A protein surface that mixes charges with small nonpolar patches poses a problem of chemistry and of space. A binder must offer partners to the charged groups it buries and cover the nonpolar parts without crowding them. The target here, thioredoxin from Candidatus Thioglobus sp., presents such a surface: a helix ending in lysine and tyrosine lies near a loop bearing acidic residues and a proline. The binder is a nanobody of 113 residues. All structures are models, and every effect on binding is a computed estimate that no experiment has checked.

Target sequence: MIKKIVKLSSASCSPCKQYEPIFNSFKSELESLGWTIEILDVTEDRGGAYAQKYGVRGVPATLIIEEGKDPVVKMGVVNSVSDLLDS

Starting nanobody: EVQLVESGGGVVQPGGSLRLSCVASRILLRDYPVAWYRQTPGNQRDWLATILIDGDTRYADSVKGRFTVSRDNAKNTVYLQMNSLRPEDTALYYCRDKMRGYWGQGTLVTVSS

Predicted structure:
Amino acid sequence: MIKKIVKLSSASCSPCKQYEPIFNSFKSELESLGWTIEILDVTEDRGGAYAQKYGVRGVPATLIIEEGKDPVVKMGVVNSVSDLLDS
Amino acid sequence: EVQLVESGGGVVQPGGSLRLSCVASRILLRDYPVAWYRQTPGNQRDWLATILIDGDTRYADSVKGRFTVSRDNAKNTVYLQMNSLRPEDTALYYCRDKMRGYWGQGTLVTVSS
């Protein structure tokens, strides 16, 4: 039953600033679908650990982690729930 | 340039075991998430298992408890240990470097009943 979305960013990342309001606009929809959301900075310990573990080399990135399914890394700005969750 | 090569496929009886290997040239597999897939004719590739850079593993429900993915960094090799094989496991098996997106050429596993 693990359903987690991890949004990776950094303070010096211009596209991350674009992504922030877009992601926030659909965050509640994701939560209503049962997703746990973490928003993390890759320059900090926890965000850096996620980036290293999944081989993420740039930001923004969104990780979709669900038990029994292939972990997914979406690079760049994602504009909607359907774009994020479509395989 | 970058090549992934699967091996270890063959014909095996139901209930049997096989170990597949995925070897890479020009990249170190320890630096990338590596995944195994399988494909039957006319179908999309099905994800089976992933080994992450820190060694953590993920499995599809259909193979959990029967298949184990592992990595030997000294040999630059990722393995898929397949136990308790069933006729429905008959497929072409692929490994993939998930970040660079390179596919191996595939190795055929036939489980004959």

Residues are numbered sequentially along each chain, not by an antibody scheme. At the start, the nanobody's CDR2 loop grips target K53 and Y54, its framework residue W47 lies across target G68 to P71, and its Y37, T50 and K98 make polar contacts with target D70. Each step alters the best design so far and is judged against it. Swaps always refer to the nanobody.

The first step is R58M, in CDR2. The arginine hydrogen bonds to target Y54 and rests on P71, with its positive charge close to that of target K53. Predicted binding is stronger, and M58 is carried forward. Methionine gives up the hydrogen bond but still covers P71, which binder T50 now touches too. Relief of the repulsion between like charges probably outweighs the lost bond.

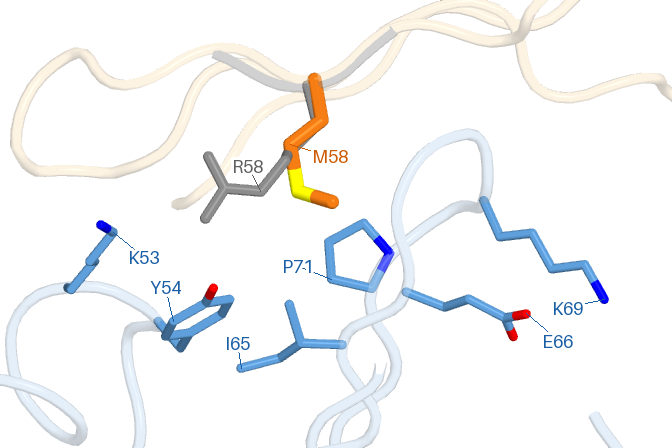
R58M, with the old side chain in gray, the new in orange, and target residues including K53, Y54 and P71 in blue. Only one of the repeated predictions is pictured each time, with dashes for its possible hydrogen bonds; the text follows the consensus of the predictions, so the two can differ.

Next comes I53N+D54P, also in CDR2. Binder I53 lies against target K53 and shares a backbone hydrogen bond with it, while binder D54 forms a salt bridge to the same lysine. The pair is predicted to be neutral and is not adopted. Asparagine preserves the old contacts and adds a hydrogen bond to the backbone of target Q52, whereas proline makes no lasting contact. Either the salt bridge matters little or the new bond offsets its loss.

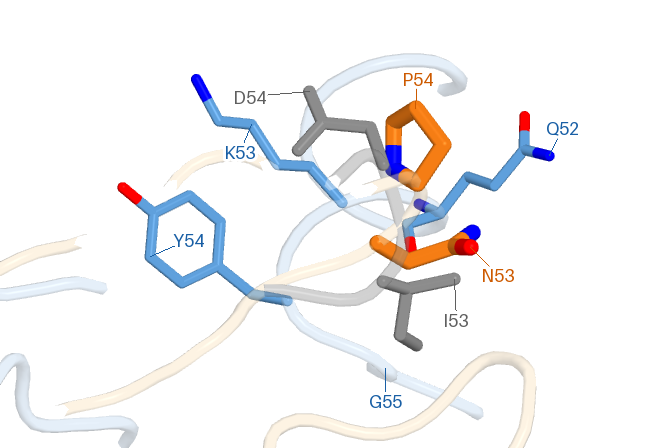
I53N+D54P beside target Q52, K53, Y54 and G55.

P33S+I53F replaces a CDR1 proline that sits on target Y54, along with the isoleucine against target K53. Computed binding falls sharply, and the nanobody has no reliable placement on the target. Serine may cover the tyrosine poorly, or phenylalanine may be too large, but the effects cannot be separated.

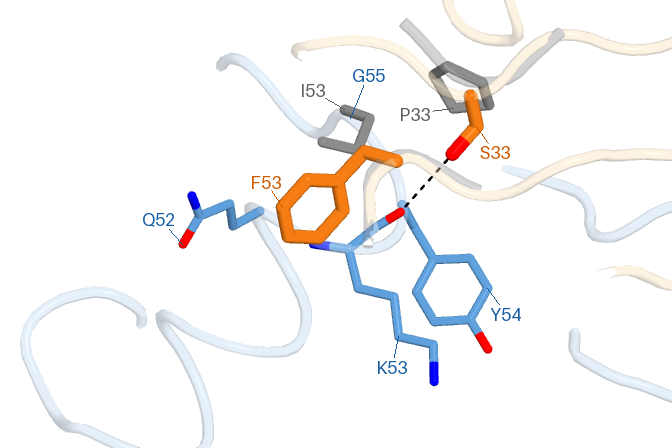
P33S+I53F with target residues Q52 through G55.

In L52S+K98S, the CDR2 leucine being replaced touches target K53 and Y54. The CDR3 lysine forms a salt bridge with target D70 and a hydrogen bond to the backbone of P71. Predicted binding is much weaker, with no dependable model of the complex. Serine is too short to do either job, so either loss could be responsible.

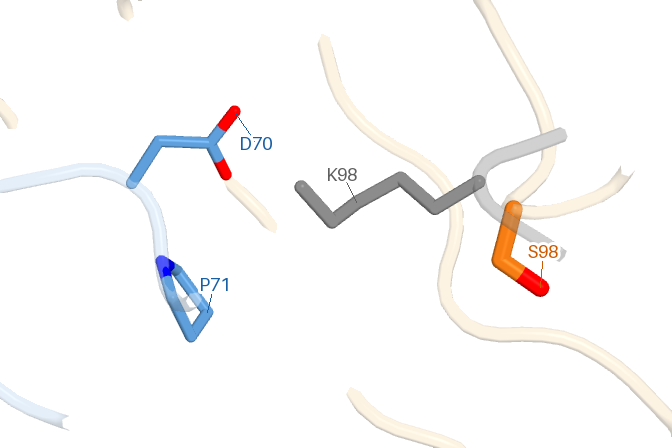
K98S near target D70 and P71, with the variant overlaid on the earlier design's pose.

The following step, D56I, changes a CDR2 aspartate that lies along target K53 and pairs with its charge. The swap is predicted to be strongly deleterious. Isoleucine only grazes the lysine, and binder D54 also loses its salt bridge to it, while binder T50 loses its hydrogen bond to target D70. The acid at 56 seems to hold the lysine in a way that a hydrocarbon cannot.

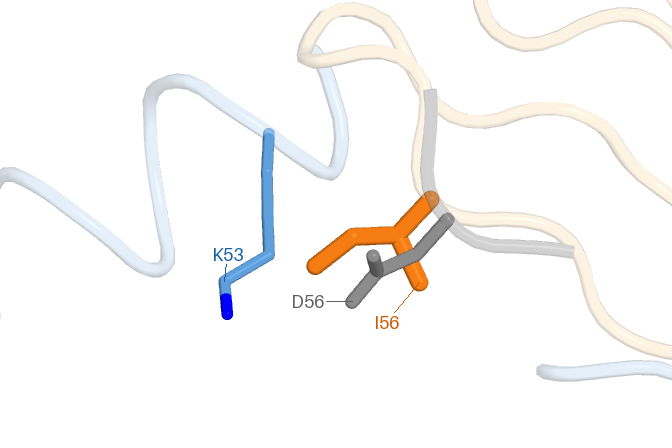
D56I next to target K53.

T50F puts a ring at the start of CDR2, where threonine hydrogen bonds to target D70 and touches P71. Computed binding goes far down. No trustworthy binding arrangement emerges, so there are no new contacts to interpret, although a phenyl ring may simply exceed the available space.

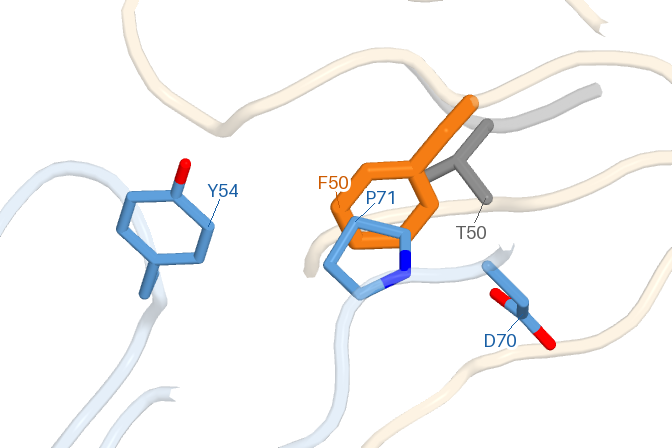
T50F among target Y54, D70 and P71.

Y32F+I53V trims two side chains. The CDR1 tyrosine only brushes target R57, and the isoleucine holds its side-chain and backbone contacts with target K53. Predicted binding is stronger, and both swaps join M58 in the best design so far. F32 settles against target G55 and R57, while valine retains the contacts of isoleucine. Losing the hydroxyl may let the ring sit closer, but neither swap is tried alone, so the gain belongs to the pair.

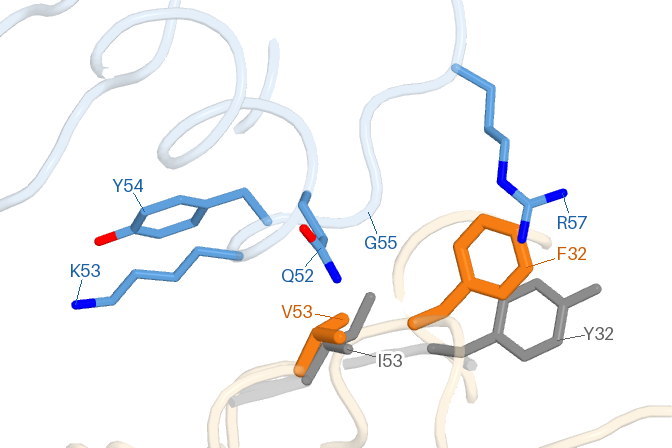
Y32F+I53V alongside target Q52 through G55 and R57.

D54L returns to the binder aspartate that touches target K53 and forms a salt bridge with it. Computed binding drops steeply. Leucine lies against target Q52 and K53, but binder F32 slips off target G55. Since proline was tolerated here alongside I53N, the missing charge is unlikely to be the whole explanation. The larger side chain may shift the nanobody.

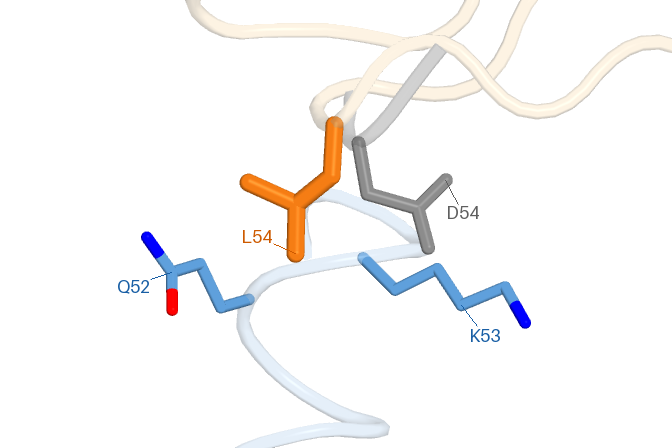
D54L beside target Q52 and K53.

With T50Y, the threonine that contacts target D70 and P71 becomes an aromatic residue bearing a hydroxyl. This is predicted to be highly deleterious. Tyrosine touches P71 but makes no hydrogen bond to D70. Binder M58 moves from P71 to target E67, binder Y37 leans on D70, and binder F32 leaves target G55. Together with T50F, the rearrangement suggests that position 50 has no room for a ring.

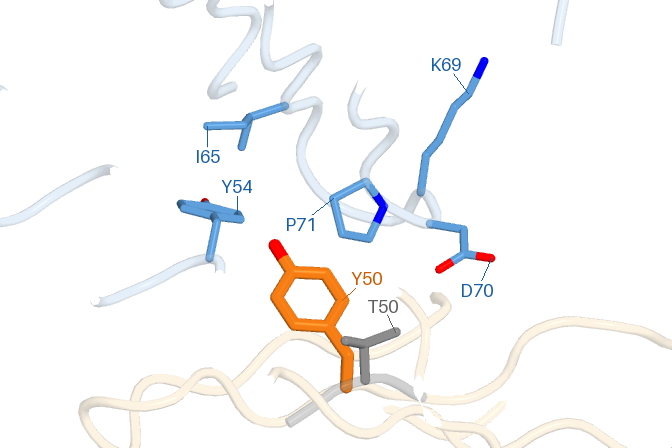
T50Y with target Y54, I65, K69, D70 and P71.

L52F enlarges the CDR2 leucine that lies on target K53 and Y54. The swap is predicted to be beneficial, and F52 enters the best design so far. Its ring keeps those contacts and reaches target P71, while binder W47 gains contact with P71 and binder Y37 with D70. Meanwhile binder T50 loses its hold on D70 and P71, and binder D54 its salt bridge. A flat nonpolar group spanning the target's helix and loop appears to be worth more than those contacts.

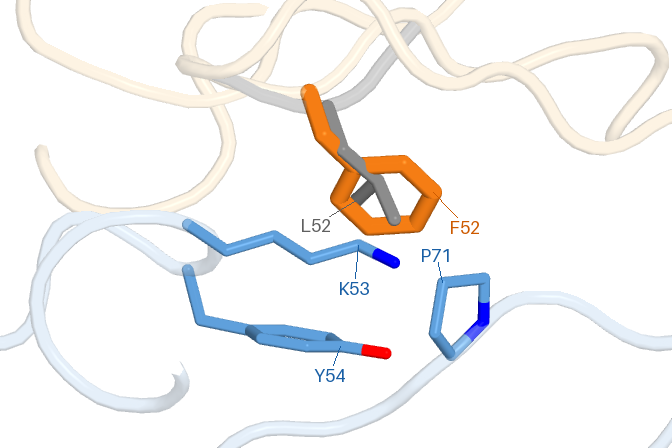
L52F among target K53, Y54 and P71.

D54Y is then applied to the aspartate, which now merely rests against target K53. Predicted binding is far weaker. The new tyrosine touches target Q52 and K53 and hydrogen bonds to Q52, but binder D56 stops lying along K53 and binder F32 loses target G55. As with leucine, a bulky residue at 54 seems to make its own contacts at the expense of more useful ones.

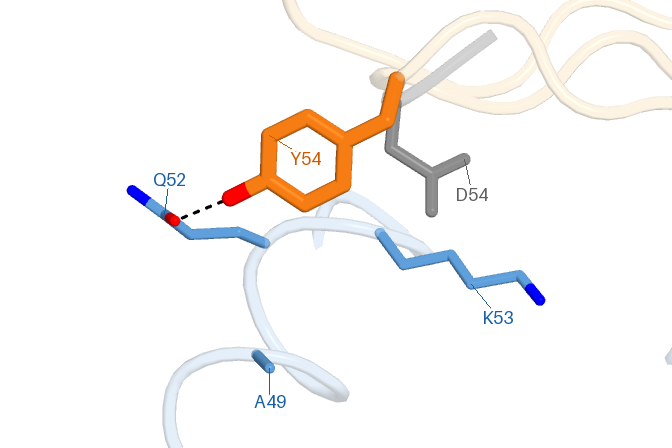
D54Y near target A49, Q52 and K53.

F52W expands the ring that spans target K53, Y54 and P71. Computed binding goes down by a wide margin. Tryptophan touches the same residues, binder D54 regains its salt bridge, and binder M58 reaches target I65. However, binder F32 parts from target G55, and binder M99 from target M75. The indole probably wedges the surfaces apart enough to loosen CDR1 and CDR3.

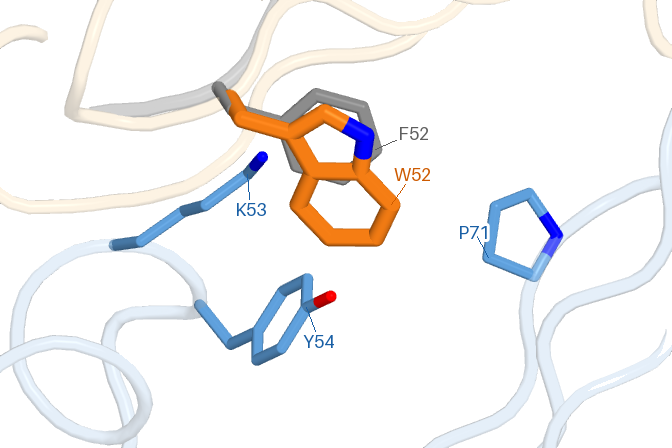
F52W against target K53, Y54 and P71.

F52D instead puts an acid in place of the ring, whose contacts include the positively charged target K53. Predicted binding weakens greatly, and the complex can no longer be modeled with confidence. Despite the nearby lysine, this spot is lined by tyrosine and proline, where a short carboxylate would likely shed its water for little return.

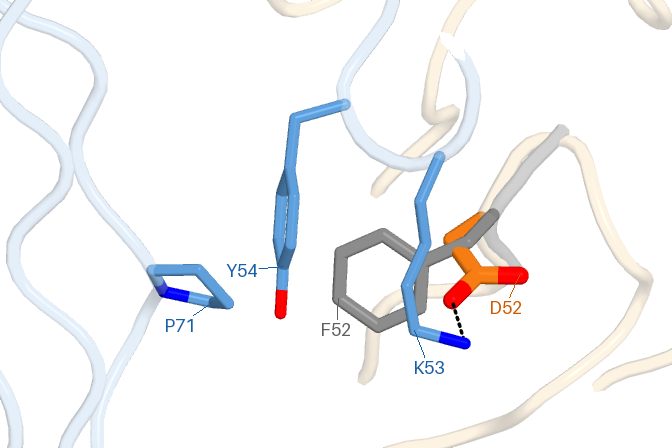
F52D with target K53, Y54 and P71.

T50P+D56N alters a threonine now only faintly in contact with target D70 and P71, and the aspartate paired with target K53. The combination is predicted to be severely deleterious and yields no convincing bound structure. Asparagine lacks the charge for a salt bridge, which fits the result for D56I, but proline could also distort the backbone. Neither can be blamed alone.

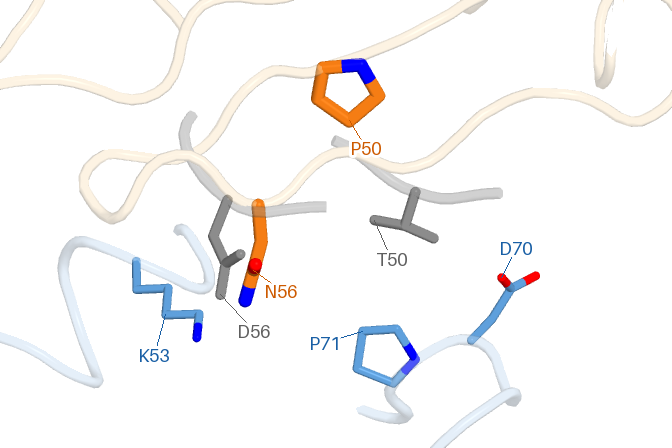
T50P+D56N near target K53, D70 and P71.

V53W replaces the valine that nestles against target Q52 and K53 and shares a backbone hydrogen bond with K53. Computed binding declines sharply. Tryptophan still touches both residues, but the backbone bond is gone. Binder F32 loses target G55 and R57, and binder F52 loses P71. A restored salt bridge from binder D54 and contact between binder M99 and target R57 do not compensate. The bulk probably holds CDR2 away from the end of the helix.

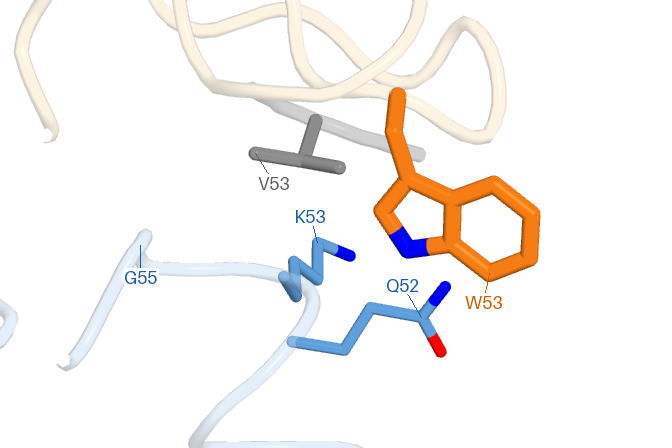
V53W beside target Q52, K53 and G55.

P33Y exchanges the CDR1 proline on target Y54 for a larger ring. Predicted binding is much weaker. The new tyrosine touches target Y54 and V73, but binder M99 loses V73 and binder F32 loses target G55 and R57. It appears to displace its neighbors from surface they already covered.

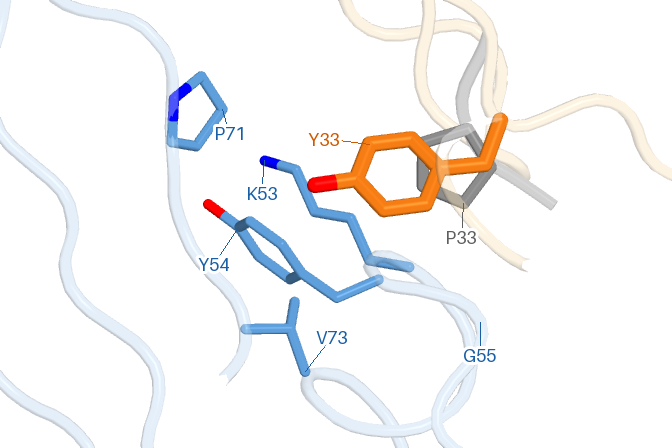
P33Y among target K53, Y54, G55, P71 and V73.

The best design overall is Y32F+L52F+I53V+R58M. Its predicted binding is far stronger than that of the starting nanobody, and its interface is modeled with confidence.

Final nanobody: EVQLVESGGGVVQPGGSLRLSCVASRILLRDFPVAWYRQTPGNQRDWLATIFVDGDTMYADSVKGRFTVSRDNAKNTVYLQMNSLRPEDTALYYCRDKMRGYWGQGTLVTVSS

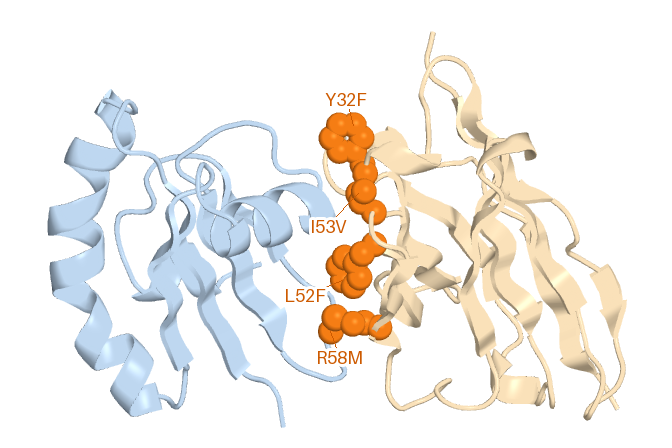
The final complex, with the target in pale blue, the nanobody in pale orange, and side chains that differ from the start as orange spheres.

The predictions favor a closely fitted nonpolar center. Phenylalanine at binder position 52 spans target K53, Y54 and P71, where leucine covers less, tryptophan seems too large and aspartate is poorly suited. An uncharged methionine at 58 covers P71, and a compact proline at 33 sits on Y54. At the edge, F32 on target G55 and R57 is favored together with V53, which preserves the backbone hydrogen bond to target K53. Binder W47, Y37 and M99 complete the modeled interface, although they are never varied.

Around this center, the models favor complementary charge: an aspartate at binder 56 for target K53, and probably a lysine at 98 for target D70, though that residue is changed only in a pair. They disfavor an arginine at 58, close to the target's lysine, and bulky side chains at binder positions 33, 50, 53 and 54, where a new local contact tends to cost the fit elsewhere.